Researcher: The starting design is a nanobody against an Inovirus Gp2 family protein from Enterobacteriaceae.

The target sequence is MTHCHPTSTDAHLTGGDSLRKVLQQATDQYPRLVAFQLILPAVTQDTVLHFHDVVYQQVSGLAATRQLSGRPVPPTVLRWIWASPPGQTGRMLLLLNQDTFCHPRYDRPPDRCFETMKTLLRDAVSTLNDVRHHQPPEITVFRVDRTSPAQADAQYSRLRECALSLAPAATARSERISP

The nanobody sequence is QVQLQESGGGLVAAGGSLRLSCAASGNISSINIMGWYRQAPGKERELVASIFSRGSTNYADSVKGRFTISRDNAKNTVYLAMASLKPEDTAVYYCAAQALSGGIFIIDPFGPYDYWGQGTQVTVSS

Computed backbone of the complex, before any changes:
Amino acid sequence: MTHCHPTSTDAHLTGGDSLRKVLQQATDQYPRLVAFQLILPAVTQDTVLHFHDVVYQQVSGLAATRQLSGRPVPPTVLRWIWASPPGQTGRMLLLLNQDTFCHPRYDRPPDRCFETMKTLLRDAVSTLNDVRHHQPPEITVFRVDRTSPAQADAQYSRLRECALSLAPAATARSERISP
Amino acid sequence: QVQLQESGGGLVAAGGSLRLSCAASGNISSINIMGWYRQAPGKERELVASIFSRGSTNYADSVKGRFTISRDNAKNTVYLAMASLKPEDTAVYYCAAQALSGGIFIIDPFGPYDYWGQGTQVTVSS
């Protein structure tokens, strides 16, 4: 499902409605959603594109290895929300299908999978020229597990608060009322 | 800062082919994903195809195997080659782009998108 019209204020700015739509799309697509928040030093657009490609390659490699071992490896889309004001600390949220790298039948408890993913992400950060000489980033994990309905609402609320905290300027600007 | 201009729409018989073009201008280095959407009368706008700046593509199931999205970086142009057209492909087709600009941006092939063209009509007759 796609929202078809940008707001009249500034077509290249991302509003709070857009962040909510990304969260809704991701949670609707995957029974178990996982998100990783990274806090990074200031980075350039080229660094963001490079980081995206490296992570995509590494996730694809992990998925291929797991498939060769006979595990179910459902596909994932990598979805990113990036808050990187010029010259300031960047924060980003990566959302993906938990089951691609941490399947509930074969990978218990999920903490080990999450540590594997954190290592993968830290390795990807180490390839970036902008941040090569910095300490490894802190990485915070969020889950939304719709197969556990008693917990899913609270899990979604925590993820939503994190995502909206990345874009206080977009939230404060309030777009015109739209469906 | 990004302007998108579609061309190539028109009337075509069922089974025919068309090629849509979307030329991007302005701050094009910031564009990460470009895509084609369509909206038929009375229906919601839907993603048809998208292409990342580095070349990977996504397609709606309804067009897979019949439509091909491609990108010419030298011309800053994205194409949608449409083959085996059906009457249900009749719609206004919109070009859209996601940009890596400002303090907040999204990288998500399913949207939302920051920039939109004005649309080009494709009509497939029986």
């Amino acid at each position: 499902m796609t929202h078809c019209h940008p707001t009249s204020t500034d077509a290249h700015l991302t509003g709070g409605d857009s962040l909510r739509k990304v969260l809704q799309q991701a949670t609707d697509q995957y029974p178990r959603l996982v998100a990783f928040q990274l806090i990074l030093p200031a980075v350039t657009q080229d660094t963001v594109l490079h980081f995206h490609d490296v992570v995509y390659q590494q996730v694809s490699g992990l998925a291929a290895t797991r498939q060769l071992s006979g595990r179910p490896v459902p596909p994932t889309v990598l979805r990113w929300i990036w808050a990187s004001p010029p010259g300031q600390t960047g924060r980003m949220l990566l959302l993906l299908n938990q089951d691609t790298f941490c399947h509930p039948r074969y990978d218990r408890p999920p903490d080990r999978c999450f540590e594997t993913m954190k290592t993968l992400l830290r390795d990807a950060v180490s390839t970036l020229n902008d941040v090569r000489h910095h300490q490894p980033p802190e990485i915070t994990v969020f889950r939304v597990d719709r197969t556990s309905p008693a917990q899913a609402d609270a899990q979604y609320s925590r993820l939503r608060e994190c995502a909206l905290s990345l874009a206080p300027a977009a939230t404060a600007r309030s777009e015109r009322i739209s469906p | 800062q990004v302007q998108l201009q579609e061309s190539g729409g028109g009337l075509v018989a069922a089974g025919g082919s068309l090629r849509l073009s979307c030329a991007a201008s302005g701050n094009i280095s910031s564009i990460n994903i470009m895509g084609w959407y369509r909206q038929a009368p009375g229906k919601e706008r839907e993603l048809v195809a998208s292409i990342f700046s580095r070349g990977s593509t996504n397609y709606a199931d309804s067009v897979k195997g019949r439509f091909t999205i491609s990108r010419d970086n030298a011309k800053n142009t994205v194409y949608l080659a449409m083959a085996s057209l059906k009457p249900e492909d009749t719609a206004v087709y919109y070009c859209a782009a996601q940009a890596l600009s400002g303090g907040i941006f999204i990288i998500d092939p399913f949207g939302p998108y920051d920039y939109w063209g004005q649309g080009t009509q494709v009509t497939v007759s029986s």

With residues numbered sequentially along each chain, rather than by an antibody scheme, how does it sit?

Modeller: All structures and binding effects here come from computation, not measurement. The binder's CDR3 runs along a target strand, with G103, F105 and I107 making backbone hydrogen bonds to target S84, W82 and W80. Binder I104 and I106 rest against neighbouring helices and loops, and D108 forms a salt bridge with target R79. From CDR2, F52 and R54 meet the target helix carrying L49, H52 and D53.

Researcher: Does the binder substitution N32I favour or disfavour binding?

Modeller: It is predicted to favour binding. In CDR1, N32 only grazes target L49, whereas isoleucine packs against it. A hydrocarbon side chain probably suits that leucine better than a polar amide. Binder F52 also gains contact with L49, and I104 with target L166. This variant becomes the parent sequence.

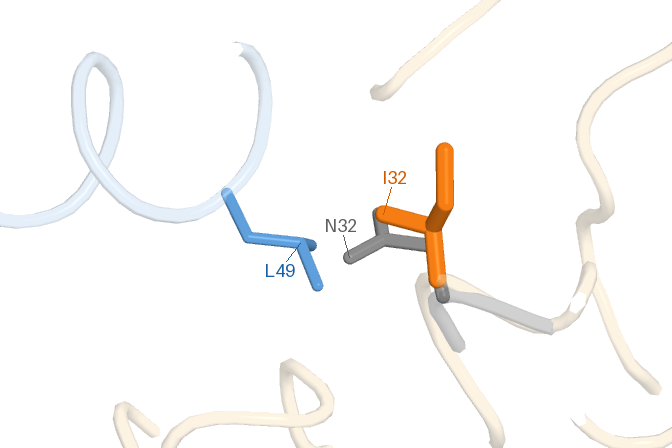
N32I beside target L49, with the old side chain gray, the new one orange and target residues blue. These views use one predicted model apiece and draw its polar contacts as dashes; a bond that most other predictions lack is treated as absent in the text.

Researcher: Should I expect I31L with F110L to boost binding?

Modeller: No, expect a decline. In CDR3, F110 lies against target V77 and R79, while leucine only brushes Q25, Q29 and R79. In CDR1, position 31 loses its faint contact with target Q45, and the pose shifts. The aromatic ring may cover its patch better, though this round cannot separate the substitutions.

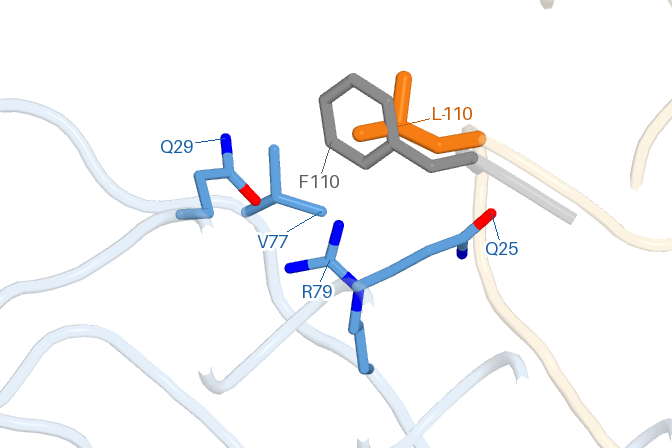
F110L with target Q25, Q29, V77 and R79.

Researcher: Does the R54N and D108L variant bind less or more avidly than the parent sequence?

Modeller: Far less avidly, by prediction. In the parent, R54 forms salt bridges with target D46 and D53, and D108 forms one with target R79. Both replacements are uncharged, so losing those pairings is a plausible cause, but the variant has no reliable pose to inspect.

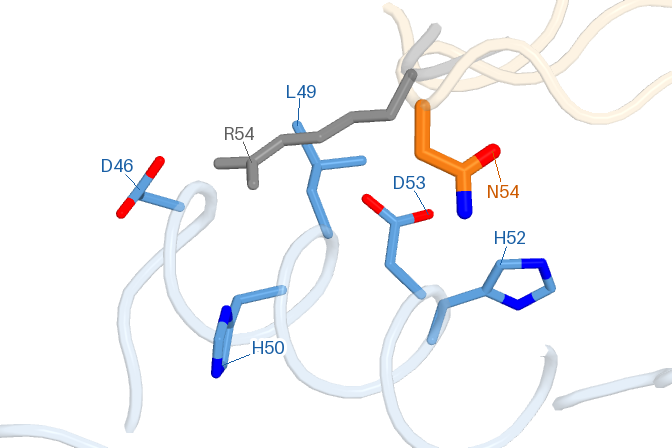
R54N laid onto the parent's pose, with target D46, L49, H50, H52 and D53.

Researcher: Characterise the binding outcome of R54Q with F105L.

Modeller: Predicted binding is greatly impaired. Glutamine loses the arginine's salt bridges and only skims target H52, D53 and Y56. L105 keeps the backbone bond and packing with target W82, but loses the phenylalanine's contact with V48. The pose shifts, and either the missing charge or the smaller side chain could be responsible.

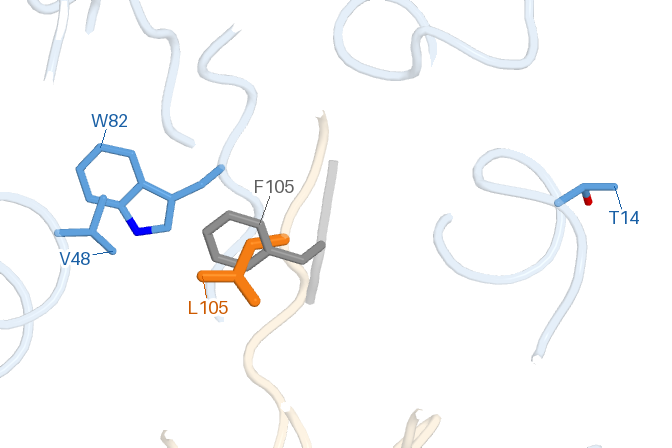
F105L with target T14, V48 and W82.

Researcher: Comment on whether I107A favours or disfavours binding.

Modeller: It disfavours binding in the predictions. Binder I107 packs against two target tryptophans, W80 and W82. Alanine retains the backbone bond and contact with W80 but no longer reaches W82, and the pose moves. Backbone pairing apparently needs a well-fitting side chain to support it.

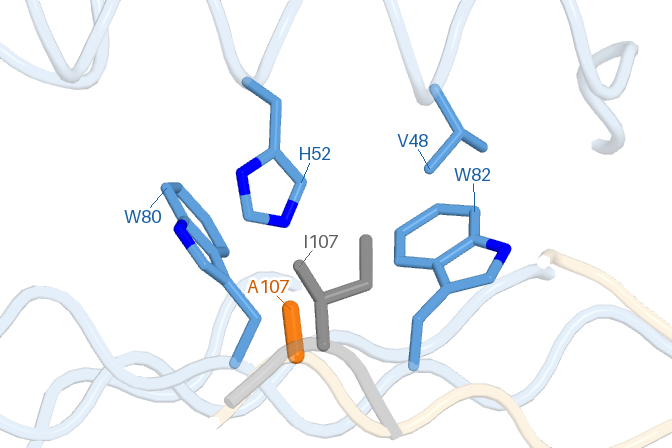
I107A with target V48, H52, W80 and W82.

Researcher: Is D108E likely to boost binding?

Modeller: No, expect a steep decline. The parent's aspartate pairs with target R79, yet glutamate, with the same charge and one more methylene, leaves no dependable pose. I infer that length and geometry matter here, and that negative charge alone is insufficient.

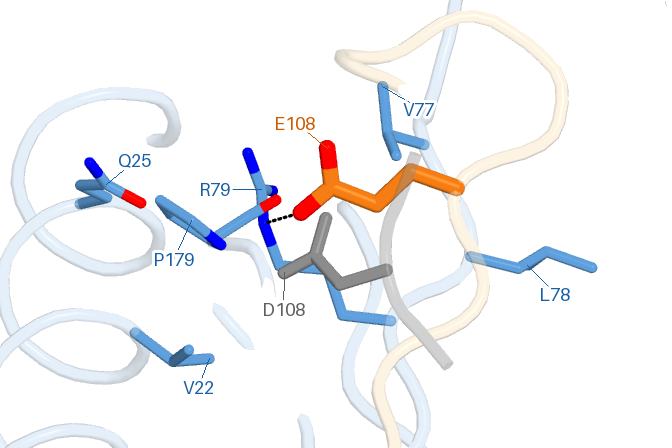
D108E with target V22, Q25, V77, L78, R79 and P179.

Researcher: Would S56I with I104K bind less or more avidly?

Modeller: Much less avidly, as modelled. S56 in CDR2 hardly meets target H52, while I104 nestles among target L19, A83, L166 and A167. Lysine would bring a charge into that nonpolar pocket, which is probably costly. The variant cannot be placed with confidence, however, and S56I may contribute.

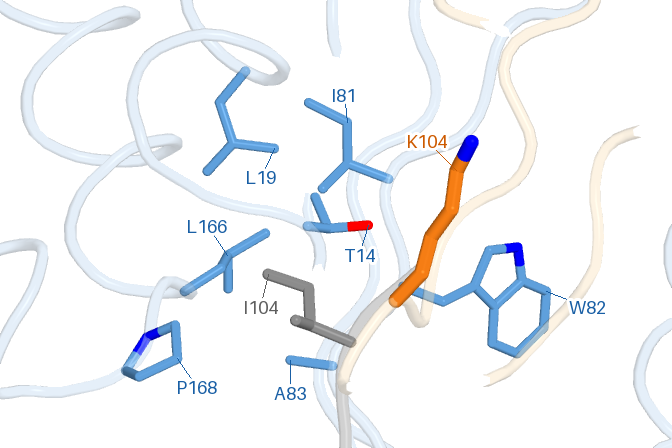
I104K laid onto the parent's pose, with target T14, L19, I81, W82, A83, L166 and P168.

Researcher: How would you characterise I104E with I106Q?

Modeller: Expect severely impaired binding. These CDR3 isoleucines cover adjoining, mostly nonpolar surfaces, with I106 against target S18, L19 and V22. Burying an acid and an amide there would probably shed water without enough compensating hydrogen bonds. No trustworthy pose emerges, and their individual effects are unresolved.

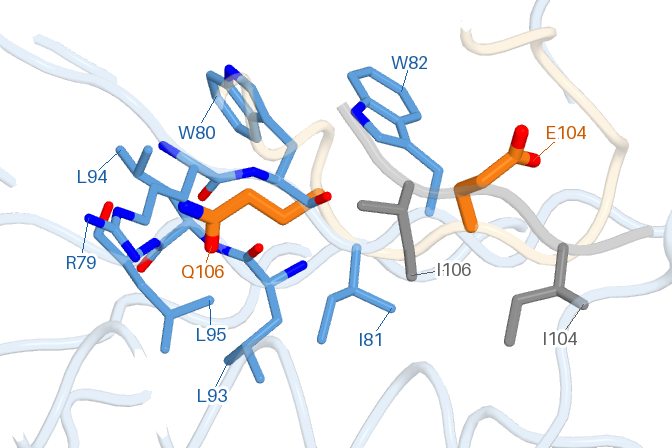
I104E and I106Q laid onto the parent's pose, with target R79, W80, I81, W82, L93, L94 and L95.

Researcher: Does I107W with P112E favour binding?

Modeller: It is predicted to disfavour binding strongly. Tryptophan may be too bulky for the space I107 occupies beside target W80 and W82. Glutamate replaces a rigid CDR3 proline that rests on target S18 and K21. With no settled pose, both explanations remain tentative.

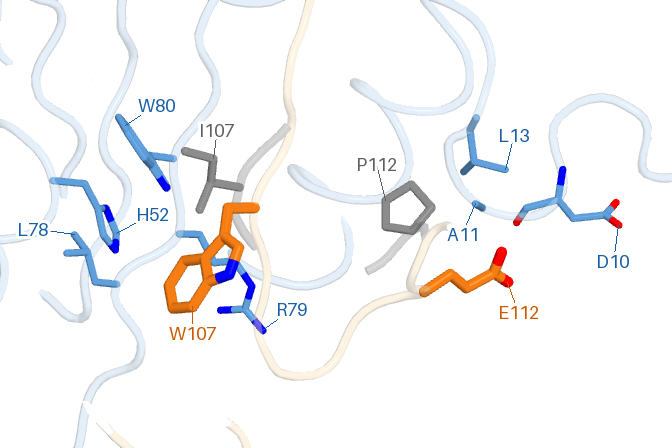
I107W and P112E with target D10, A11, L13, H52, L78, R79 and W80.

Researcher: Should I expect a boost from F52L with D108T?

Modeller: No, a decline is likely. Binder F52 packs against target L49 and H52, whereas leucine just grazes H52. T108 still leans on target R79 but cannot form the salt bridge. Each substitution gives up an interaction, so either could account for the loss.

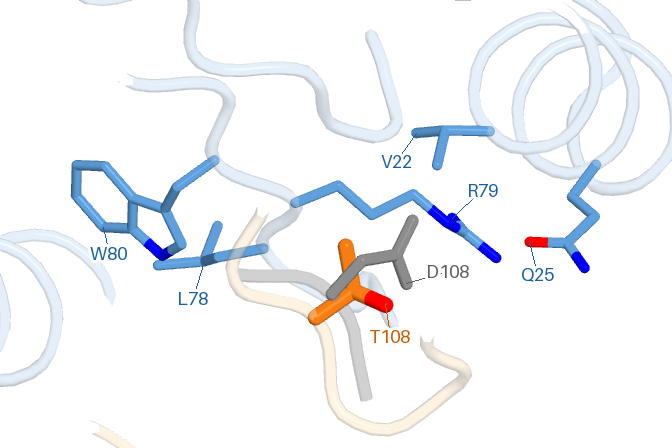
D108T with target V22, Q25, L78, R79 and W80.

Researcher: Is I106A a less or more avid binder than the parent sequence?

Modeller: Less avid, by prediction. Alanine still touches target S18 and V22 but loses the isoleucine's contact with L19. Binder F52, I107 and F110 also shed contacts. A methyl group seems too small to fill the space against this helix.

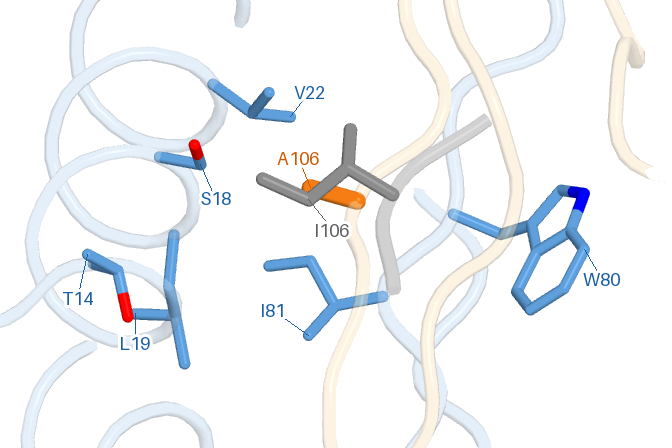
I106A with target T14, S18, L19, V22, W80 and I81.

Researcher: Characterise the outcome of P109Y with D114N.

Modeller: Computed binding is heavily impaired. Binder P109 sits against target V77, which tyrosine scarcely reaches, and P112 loses its hold on target S18 and K21. Position 114 makes no lasting target contact in either form. The substitutions may disturb CDR3's shape, though the contacts alone don't explain so large a drop.

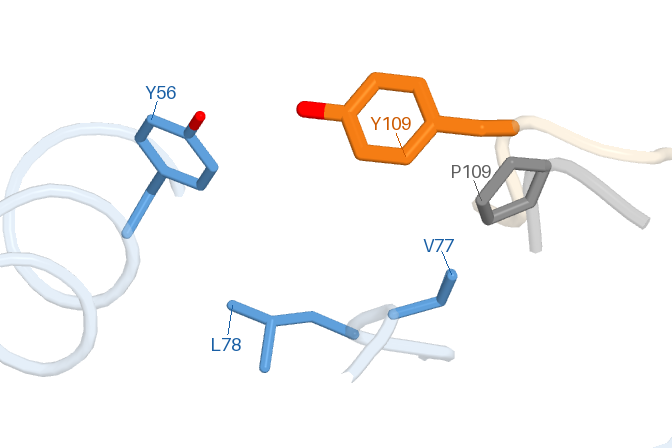
P109Y with target Y56, V77 and L78.

Researcher: Does I33L with L100F favour or disfavour binding?

Modeller: It favours binding in the model. In CDR3, L100 packs only on target Q45, while phenylalanine spreads across T44, Q45, V48 and S84. The broader ring plausibly fills available space. Position 33 in CDR1 has no stable target contact before or after, but an indirect contribution remains possible. Both substitutions join N32I in the new parent sequence.

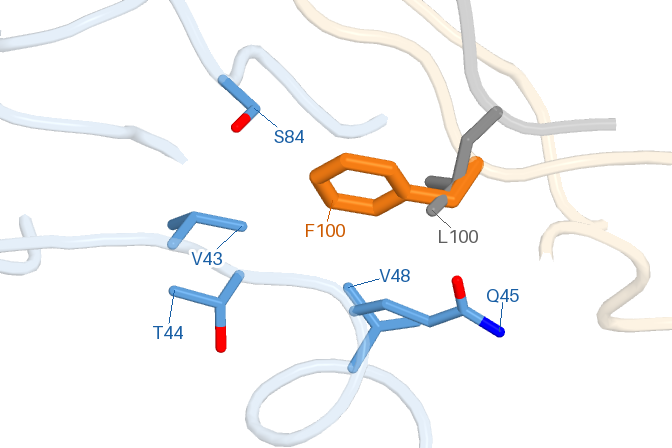
L100F with target V43, T44, Q45, V48 and S84.

Researcher: Should G111A boost binding?

Modeller: No, expect a decline. Glycine and alanine both make only glancing contact with target V22, so the contacts don't explain it. This part of CDR3 may need a backbone conformation that glycine adopts more easily.

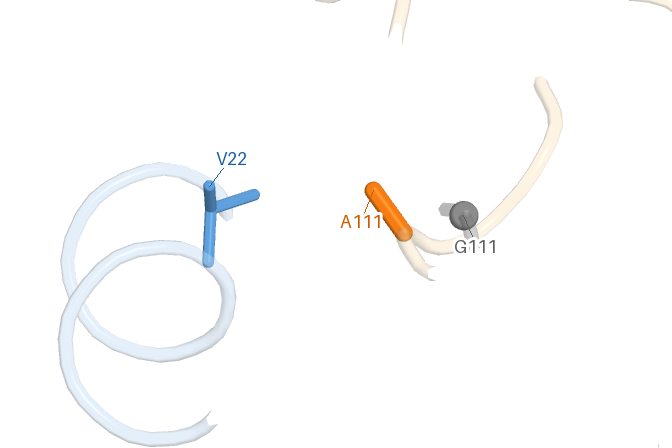
G111A beside target V22.

Researcher: Does I31L alone bind less or more avidly than the parent sequence?

Modeller: About equally avidly, by prediction. Both side chains merely brush target Q45 at the edge of the interface, and the parent stays unchanged. This points to F110L as the likelier cause of the earlier paired decline, although that round used a different parent.

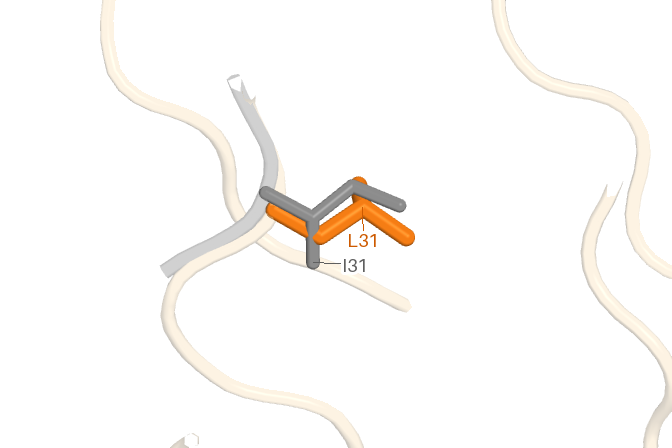
I31L, with no target residue close enough to be drawn.

Researcher: What is the binding outcome of F105M with Y115Q?

Modeller: Predicted binding is sharply impaired. Methionine keeps the backbone bond to target W82 and the contact with V48, but loses the ring's packing on W82. The pose shifts, and binder I32 and F100 come away from V48. As with leucine, only part of the phenylalanine's packing survives. Position 115 has no consistent target contact either way, but Y115Q could affect the loop's support.

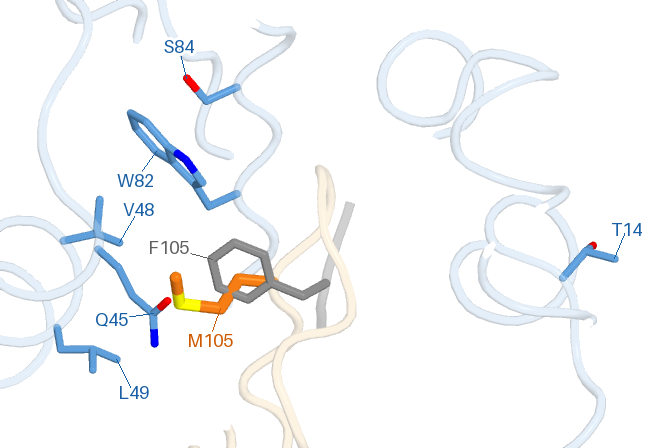
F105M with target T14, Q45, V48, L49, W82 and S84.

Researcher: Comment on whether F110E favours binding.

Modeller: It is expected to disfavour binding. Glutamate gains a salt bridge with target R79 but gives up the ring's packing across Q29, V77 and R79. Taken with the leucine variant, this suggests that broad coverage is worth more here than another charge pair.

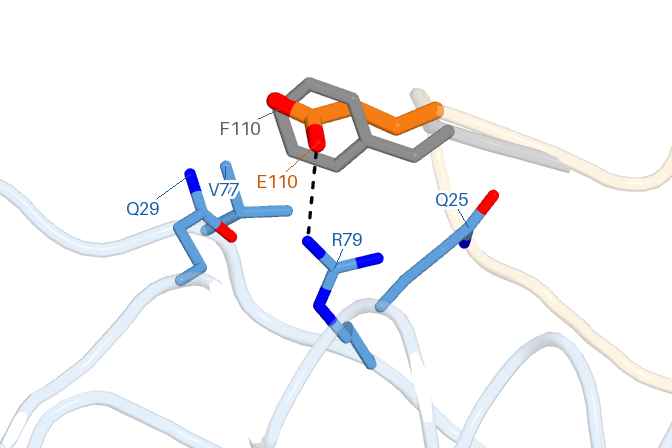
F110E with target Q25, Q29, V77 and R79.

Researcher: Should I expect D108G to boost binding?

Modeller: No, expect a large decline. Glycine loses both the salt bridge and the packing with target R79, leaving only a faint touch on L78. It may also loosen the loop. Together with the glutamate result, this suggests the site needs aspartate's combination of charge and size.

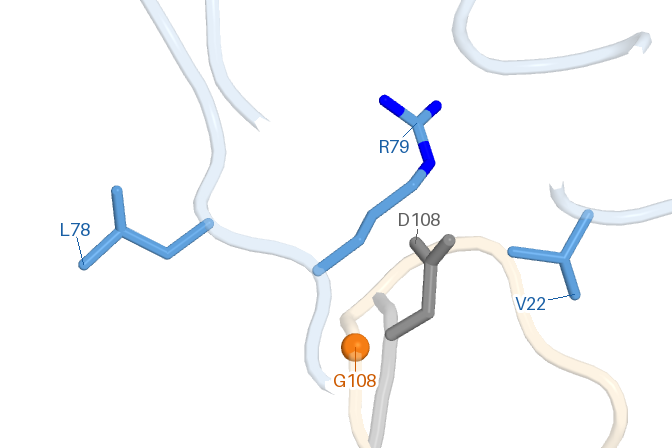
D108G with target V22, L78 and R79.

Researcher: Which design is best overall?

Modeller: The one carrying N32I, I33L and L100F. It is predicted to bind far better than the start, with a confidently modelled interface.

Its sequence is QVQLQESGGGLVAAGGSLRLSCAASGNISSIILMGWYRQAPGKERELVASIFSRGSTNYADSVKGRFTISRDNAKNTVYLAMASLKPEDTAVYYCAAQAFSGGIFIIDPFGPYDYWGQGTQVTVSS

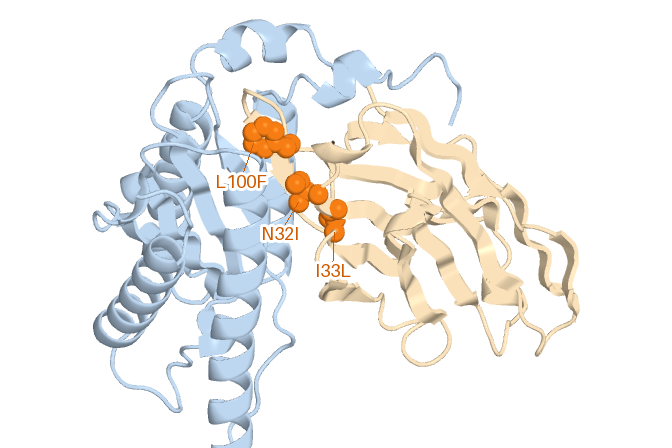
The final complex, with the target pale blue, the binder pale orange and side chains that differ from the start as orange spheres.

Researcher: What does this target want from a binder?

Modeller: The predictions favour a CDR3 paired by its backbone to target W80, W82 and S84, with snug nonpolar side chains alongside. That means isoleucine at binder 106 and 107, aspartate at 108 facing target R79, phenylalanine at 110 over target V77, and glycine at 111. In CDR1, they favour isoleucine at 32 against target V48 and L49.

Evidence from paired substitutions is less certain, but supports phenylalanine at binder 52, 100 and 105, isoleucine at 104, arginine at 54 near target D53, and the prolines at 109 and 112. The predictions argue against putting charges into the nonpolar pockets, shrinking well-packed side chains, lengthening D108, or trading aromatic packing for an extra salt bridge.